# Redesigning a minibinder for a peroxiredoxin

The target is the thioredoxin-dependent peroxiredoxin of *Orientia tsutsugamushi*.

Target sequence: MKNLTINDDAPDFNMITTSNSIINLGHYEGKNLVLYFYPKDNTPGCTIEAQKFNEAISEFNKLNTIILGVSKDNIASHQKFKDKLCLKFELGYDETGKIFEDYGVLKEKSMFKNTFLAISRTTFLINQKAKIAAIWPKVNITQHSNEVLNMVKNTI

Starting binder sequence: ELDIKFTQEARDLVNSMSKEEKKKVIVDFAKDNGNDVDYAIEILYKVGFNEDEVKKIIEELLNQ

Predicted structure:
């Protein structure tokens, strides 16, 4: 799939979220969207990432910015993960993997001469005009929420 | 839980390596991928590291 760059139109999507509604990119019209992709609910890295975003949620909200996390886990899994961590943002289910493909976050990796398809932990900042405003193709989990928050403050 | 499946060739290679050699490959992979611990954790368990060993390795990786 094509790699996205700054000022590209963000690919549209249709997915069910923990709000139990099917949403698309137009749902966030007039708001900034932090769309982050993660491998799997309840893994240690995904837990830290979600908790760090959650700790900063009030600051994001003050900047007219919504957080949406996306994985291939179904809504039942997402709801348990969201409840366990008391997340104040929604999680989306990419059932077919189309959204991962459109955002170019599925990468082939190799270790021990074994090839596998991995979700590259990636974050997109989508501005109020639905344009890609920032991309983090290699997320540093411990600093990431602060990096994103600072970008919103400085670019939006 | 990340559903990474090893081929027999991968298993044979892993079985020929020392624990230190395996650790180095996995840690280097994580570093090349933004210190993403989730794939590293899955693979460390697959190649025979125990929970205490994995925790120590991951703590070192995250603190760098």
């Amino acid at each position: 799939m094509k790699n996205l760059t700054i000022n590209d139109d963000a690919p549209d999507f249709n997915m069910i979220t923990t709000s139990n509604s099917i949403i698309n990119l137009g749902h966030y019209e007039g708001k900034n969207l932090v769309l982050y992709f993660y491998p799997k609910d309840n893994t240690p890295g995904c837990t830290i990432e979600a908790q760090k975003f959650n700790e900063a949620i009030s600051e994001f909200n003050k900047l007219n910015t919504i957080i949406l996390g996306v994985s291939k886990d179904n809504i039942a899994s997402h709801q348990k993960f969201k409840d366990k961590l008391c997340l104040k943002f929604e999680l989306g289910y990419d059932e077919t993997g189309k959204i991962f493909e459109d955002y170019g976050v599925l990468k082939e990796k190799s270790m021990f001469k074994n090839t596998f398809l991995a979700i590259s932990r990636t974050t997109f900042l989508i501005n109020q005009k639905a344009k890609i405003a920032a991309i983090w193709p290699k997320v540093n989990i411990t600093q990431h929420s602060n990096e994103v928050l600072n970008m919103v403050k400085n670019t939006i | 839980e990340l559903d990474i499946k090893f081929t027999q060739e991968a298993r044979d290679l892993v079985n020929s390596m020392s624990k230190e050699e395996k650790k180095k490959v996995i840690v280097d992979f994580a570093k090349d991928n933004g210190n993403d611990v989730d794939y590293a954790i899955e693979i460390l368990y697959k190649v025979g590291f125990n929970e205490d060993e994995v925790k120590k390795i991951i703590e070192e990786l995250l603190n760098q």

All structures and binding outcomes here are computed predictions, not measurements.

## Asp36→Glu

Is the binder predicted to hold more tightly or more loosely with Asp36→Glu? More tightly, and this becomes the working design. Either acid in this loop forms a salt bridge with target Arg121, but glutamate's longer reach may suit it better. Binder Leu62 also gains contact with target Ile141.

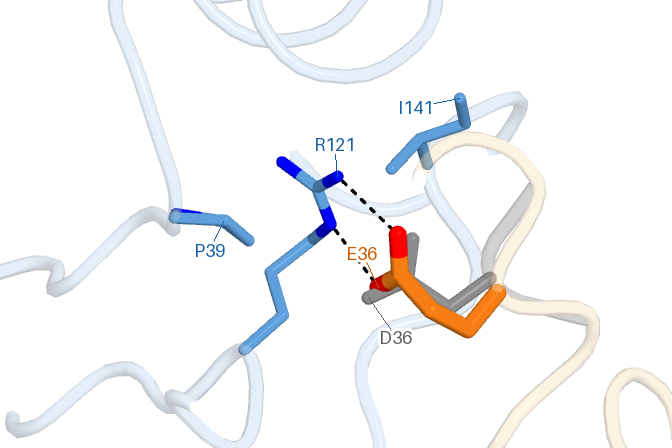
Asp36→Glu, with the old side chain gray, the new one orange, and target Pro39, Arg121 and Ile141 blue. Only one of the repeated predictions is pictured each time, with dashes for its possible hydrogen bonds; the description keeps to bonds found in a majority of the models.

## Phe6→Asp

Which is predicted to bind better, Phe6→Asp or the working design? The working design. Aspartate loses the ring's contact with target Asn114, and binder Thr7's backbone hydrogen bond and Ala10's contact there go too. A small, charged residue probably supports this loop poorly.

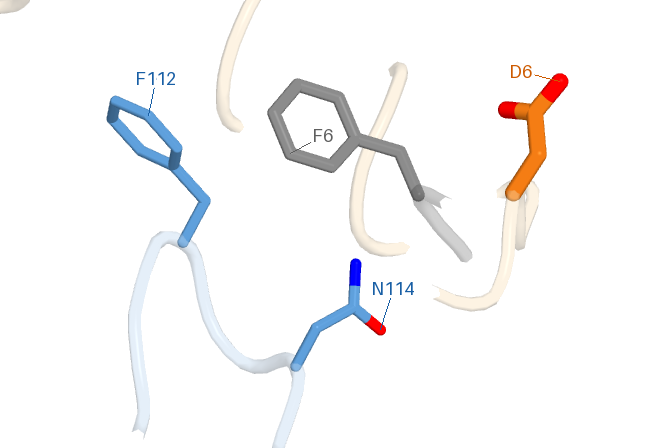
Phe6→Asp beside target Phe112 and Asn114.

## Lys22→Gln/Ile26→Val/Asn35→Gln

Where does Lys22→Gln/Ile26→Val/Asn35→Gln stand in predicted binding? About level, so it is not kept. Gln35 gains hydrogen bonds to the backbone of target Ile141 and Thr142, while Gln22 nearly leaves target Phe112 and Val26 keeps isoleucine's partners. Gains and losses may cancel.

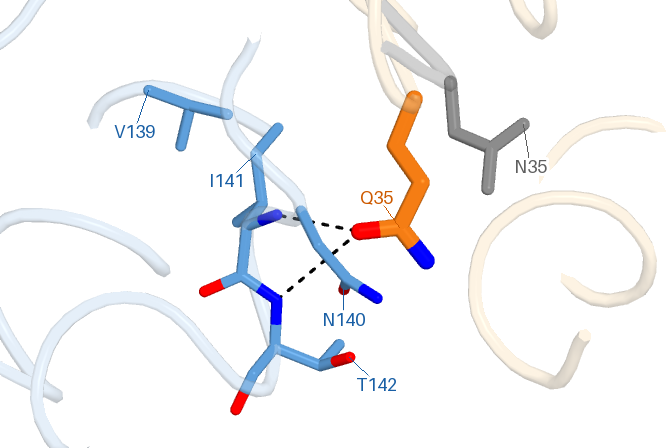
Asn35→Gln beside target Val139 to Thr142.

## Val37→Ile/Ile43→Met

Which way does predicted affinity move with Val37→Ile/Ile43→Met? Upward, and both helix 3 replacements are kept. Valine only grazes the target, whereas the larger Ile37 rests against its Pro44, Gly45 and Ile141. Met43 retains target Met111 and Phe112. Better filling is plausible, though neither replacement is tested alone.

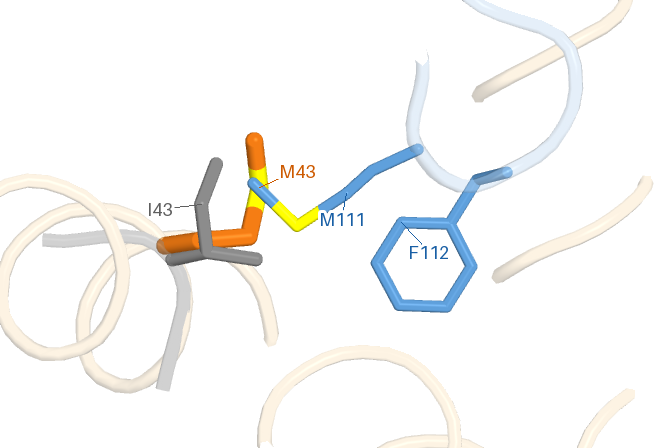
Ile43→Met beside target Met111 and Phe112.

## Val14→Ala/Lys22→Gln/Glu36→Asp

Would Val14→Ala/Lys22→Gln/Glu36→Asp compromise the predicted hold? Yes, severely. Ala14 still meets target Phe112, but Gln22 hardly does, and binder Thr7 loses its backbone hydrogen bond to target Asn114. Thinner cover around Phe112 may compound the return to the shorter acid.

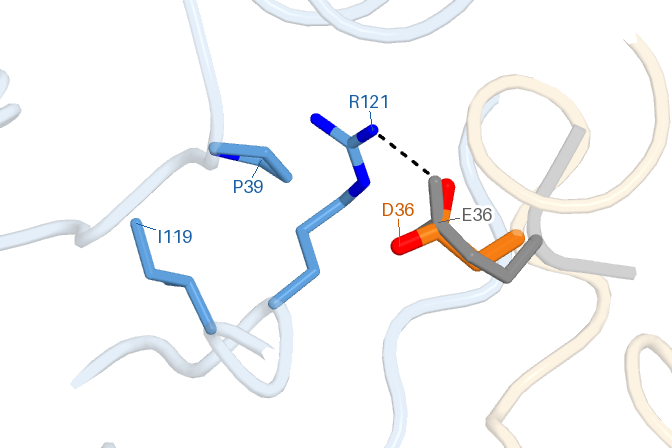
Glu36→Asp beside target Pro39, Ile119 and Arg121.

## Phe29→Leu/Tyr39→Trp

Is the predicted effect of Phe29→Leu/Tyr39→Trp on affinity positive, negative or null? Strongly negative. Leu29 in helix 2 keeps target Met111 but loses Lys109 and Phe116. Tyr39 in helix 3 touches target Pro39, Phe116 and Ala118 and hydrogen-bonds to the Ile119 backbone; tryptophan, perhaps too bulky, finds no stable contact.

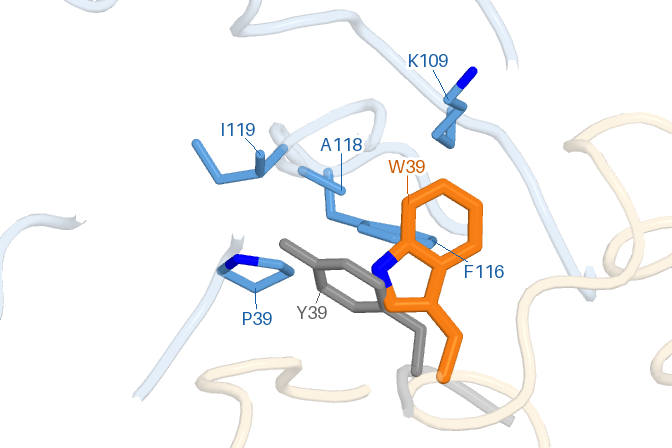
Tyr39→Trp among target Pro39, Lys109, Phe116, Ala118 and Ile119.

## Phe6→Leu/Thr7→Ser

Does Phe6→Leu/Thr7→Ser tighten or loosen modelled binding? Neither, and the working design stays. Leucine still lies against target Asn114, and serine preserves threonine's hydrogen bonds to it. Both apparently retain the chemistry this loop needs.

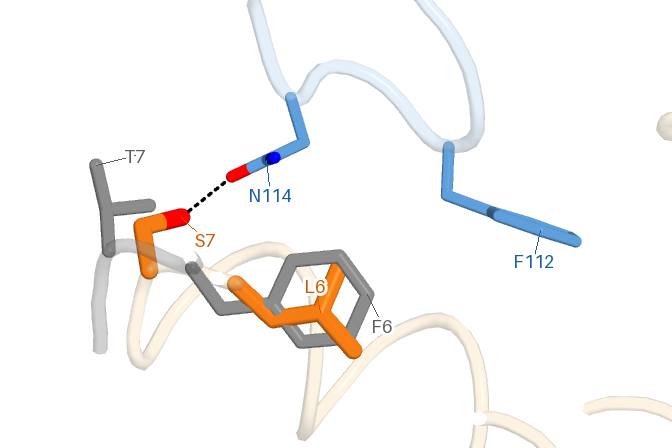
Phe6→Leu/Thr7→Ser beside target Phe112 and Asn114.

## Glu1→Gly/Phe6→Met/Asn35→Gln

Which has the tighter predicted hold, Glu1→Gly/Phe6→Met/Asn35→Gln or the working design? The variant, so all three replacements carry forward. Unlike the unengaged Asn35, Gln35 lies along target Asn140 and hydrogen-bonds with Val139, Ile141 and Thr142. Binder positions 1 and 6 keep their partners. Glutamine's reach may help, but this step does not isolate it.

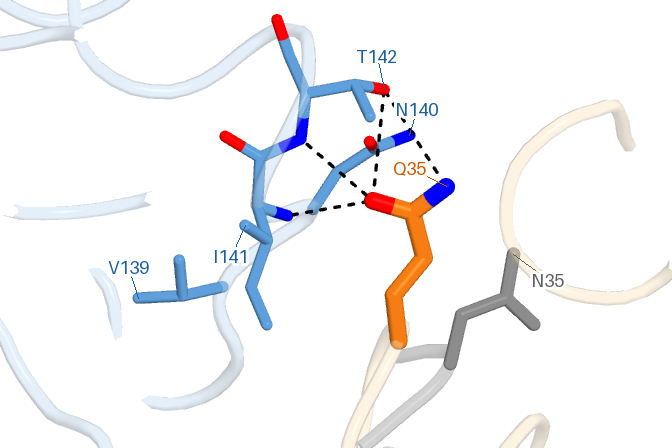
Asn35→Gln beside target Val139 to Thr142.

## Glu36→Thr

Where does Glu36→Thr place in predicted binding? Behind the working design. Neutral threonine cannot form the salt bridge with target Arg121, a likely cause. Neighboring contacts also rearrange, with binder Asp32 and Asn33 losing hydrogen bonds to target Lys138 and Lys109.

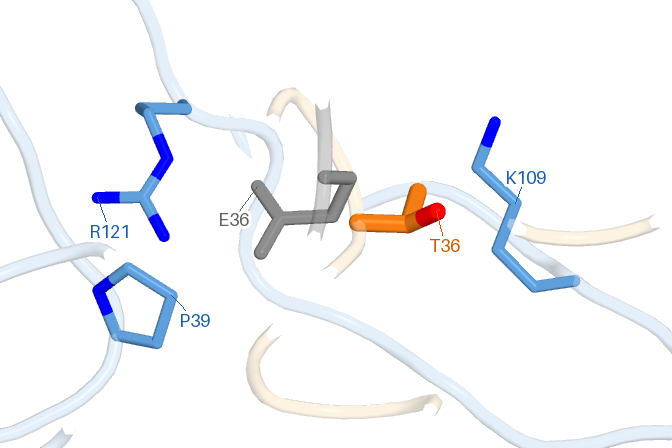
Glu36→Thr beside target Pro39, Lys109 and Arg121.

## Asp32→Glu

Where does computed affinity go with Asp32→Glu? Essentially nowhere, so Asp32 stays. This helix 2 residue hydrogen-bonds to target Lys138 through its own backbone, which probably makes side-chain length unimportant.

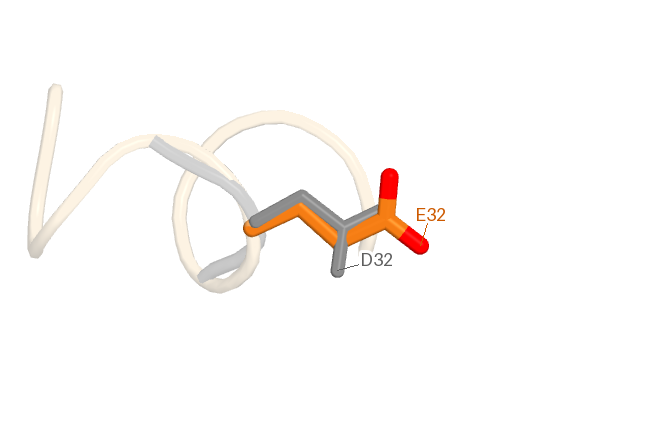
Asp32→Glu, with no target residue near enough to draw.

## Gln35→Tyr/Asp38→His

Would Gln35→Tyr/Asp38→His weaken the modelled hold? Yes, greatly. Asp38 pairs with target Arg121 and hydrogen-bonds to Thr43 and the backbone of Gly45 and Cys46, where a helix begins, a favorable setting for a carboxylate. Histidine trades all this for contact with target Lys40. Tyr35 also disengages, so the blame cannot be apportioned.

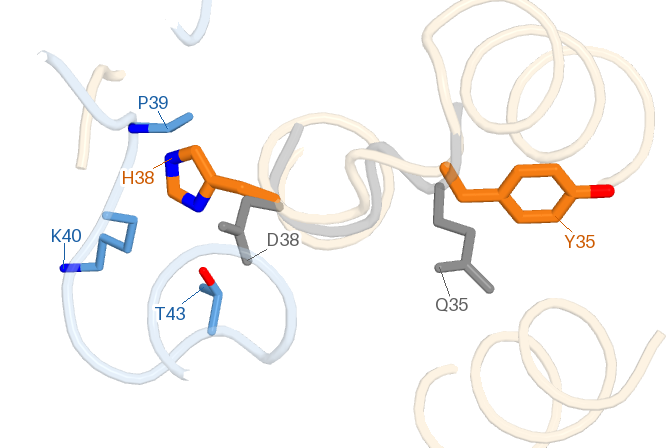
Gln35→Tyr/Asp38→His with target Pro39, Lys40 and Thr43, the old binder overlaid on the new pose.

## Leu2→Tyr/Leu13→Lys/Ile26→Val

What is the expected effect of Leu2→Tyr/Leu13→Lys/Ile26→Val on affinity? Negative. Tyr2 and Val26 keep the earlier partners, while Lys13 in helix 1 retains target Phe112 but loses Lys113. Repulsion between the lysines is one possible reason.

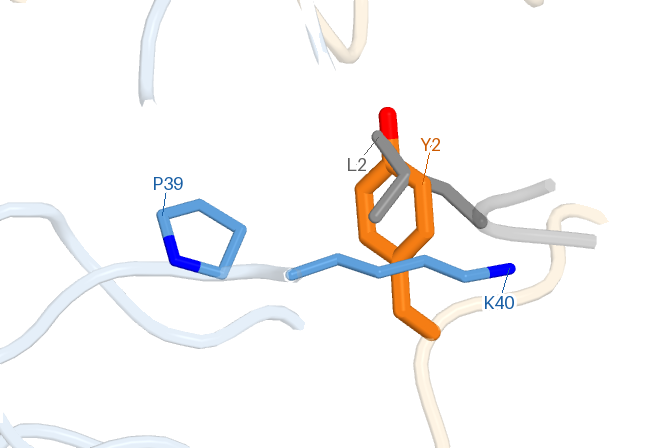
Leu2→Tyr beside target Pro39 and Lys40.

## Ile26→Val/Glu36→Asp

Is predicted binding tighter or looser with Ile26→Val/Glu36→Asp? Looser. Both positions keep their partners, but binder Gln35 loses contacts along target Val139 to Ile141. The shorter acid may shift the loop as it reaches target Arg121.

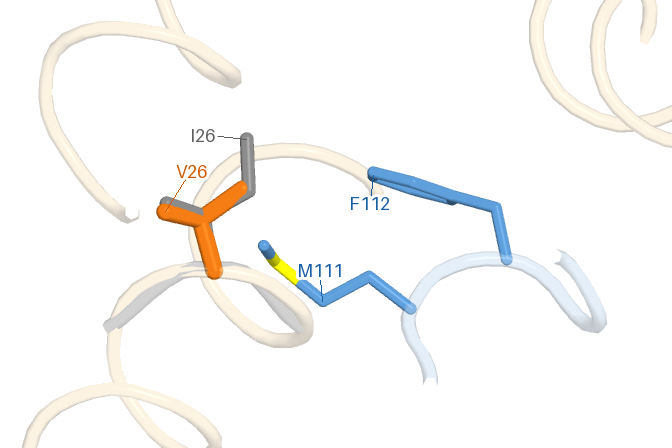
Ile26→Val beside target Met111 and Phe112.

## Ile4→Met/Phe29→Arg/Glu36→Asp

Which is expected to bind better, Ile4→Met/Phe29→Arg/Glu36→Asp or the working design? The working design, by far. The variant cannot be placed reliably on the target, so its contacts offer no explanation. Charged arginine may be unwelcome where binder Phe29 meets target Lys109, Met111 and Phe116.

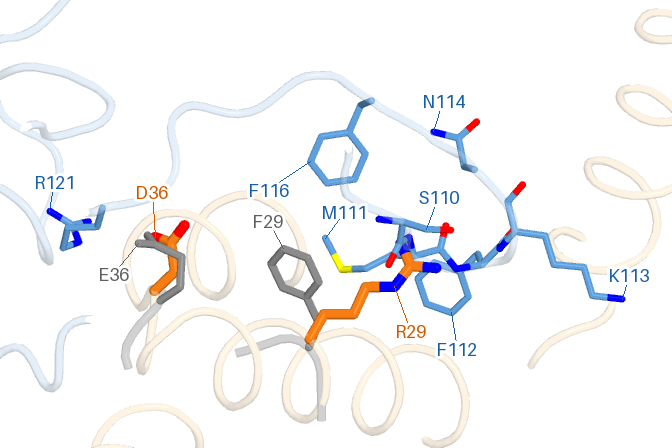
Phe29→Arg/Glu36→Asp overlaid on the earlier design's pose, with target Ser110 to Asn114, Phe116 and Arg121.

## Gln35→Asn/Glu36→Asp

Where does Gln35→Asn/Glu36→Asp stand in modelled binding? Far behind. Each side chain shortens by one carbon. Asp36 still pairs with target Arg121, but Asn35 loses glutamine's contacts along target Val139 to Thr142. The loop may tolerate the double shortening poorly.

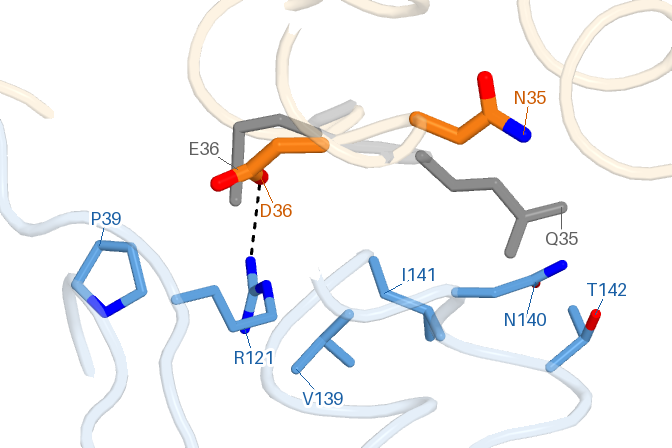
Gln35→Asn/Glu36→Asp beside target Pro39, Arg121 and Val139 to Thr142.

## Gly1→His/Tyr39→Phe

Which way does Gly1→His/Tyr39→Phe move predicted affinity? Sharply downward. Phe39 keeps the ring contacts but lacks the hydroxyl that bonds to the backbone of target Ile119. His1, like glycine, only brushes target Lys40, making the hydroxyl the likelier, though unproven, cause.

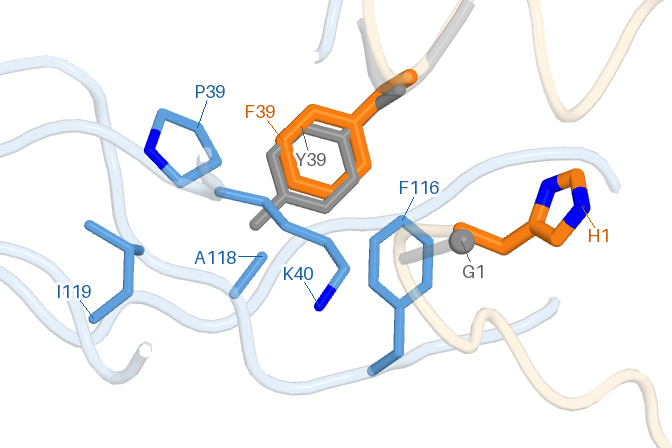
Gly1→His/Tyr39→Phe with target Pro39, Lys40, Phe116, Ala118 and Ile119.

## Gln35→Ile

Would Gln35→Ile compromise the predicted hold? Probably not; it stays about the same, and Gln35 remains. Isoleucine gives up glutamine's hydrogen bonds, while binder Ile37 and Leu62 gain contact with target Ile141. Nonpolar contact may compensate, so those bonds appear dispensable.

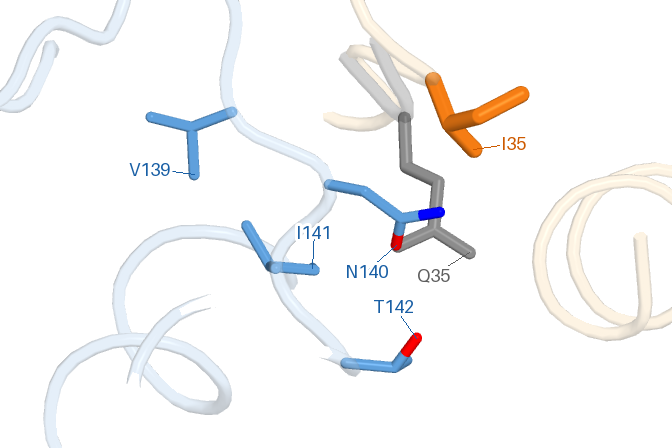
Gln35→Ile beside target Val139 to Thr142.

## Asp32→His/Leu62→Phe

Is the computed effect of Asp32→His/Leu62→Phe on affinity positive, negative or null? Negative. His32 keeps the backbone bond to target Lys138, and Phe62 in helix 4 reaches target Thr142 as well as Ile48. Binder Gln35 loses contacts along target Val139 to Ile141, perhaps crowded by the ring.

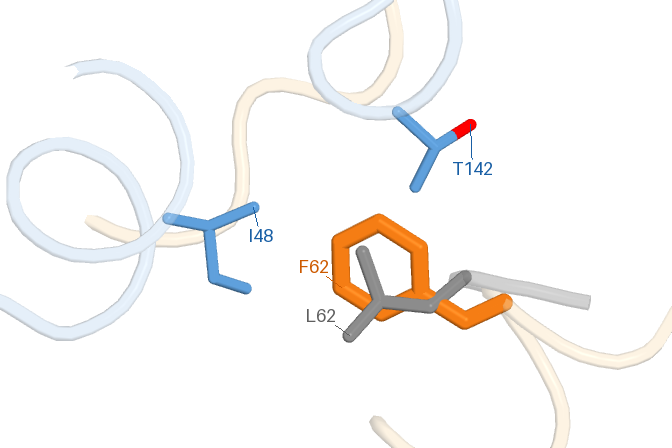
Leu62→Phe beside target Ile48 and Thr142.

## Tyr39→Met

Does Tyr39→Met make predicted binding tighter or looser? Looser. Methionine keeps target Ala118 but loses Pro39, Phe116 and the Ile119 hydrogen bond. A flexible chain apparently cannot stand in for a ring bearing a hydroxyl.

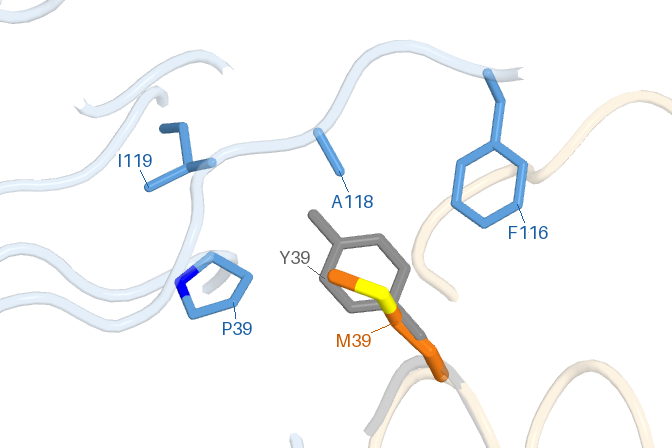
Tyr39→Met among target Pro39, Phe116, Ala118 and Ile119.

## Glu1→Gly/Phe6→Met/Asn35→Gln/Asp36→Glu/Val37→Ile/Ile43→Met

These replacements make up the best design, which has a confidently modelled interface and is predicted to bind far better than the start.

Final binder sequence: GLDIKMTQEARDLVNSMSKEEKKKVIVDFAKDNGQEIDYAIEMLYKVGFNEDEVKKIIEELLNQ

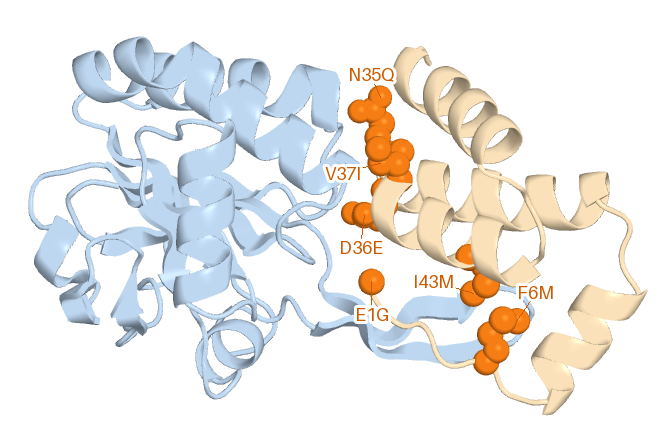
The final complex, with the target pale blue, the binder pale orange and side chains that differ from the start as orange spheres.

## What this target wants

The predictions favor acids facing target Arg121: glutamate at binder position 36, and aspartate at 38, which also meets the start of a target helix. At binder position 39 they favor tyrosine, with its ring against target Pro39, Phe116 and Ala118 and its hydroxyl at the Ile119 backbone.

They also favor nonpolar cover for target Met111, Phe112 and Phe116, supplied by binder Leu13, Val14, Ile26, Phe29 and Met43, with Ile37 against target Pro44 and Gly45. Binder position 6 accepts phenylalanine, leucine or methionine against target Asn114, while glutamine and isoleucine fare alike at 35.

Single replacements argue against aspartate at binder position 6, aspartate or threonine at 36, and methionine at 39. Combined replacements suggest, less certainly, avoiding positive charge at 13 or 29, smaller side chains at 14 or 29, histidine at 38, other aromatics at 39 and extra bulk at 62.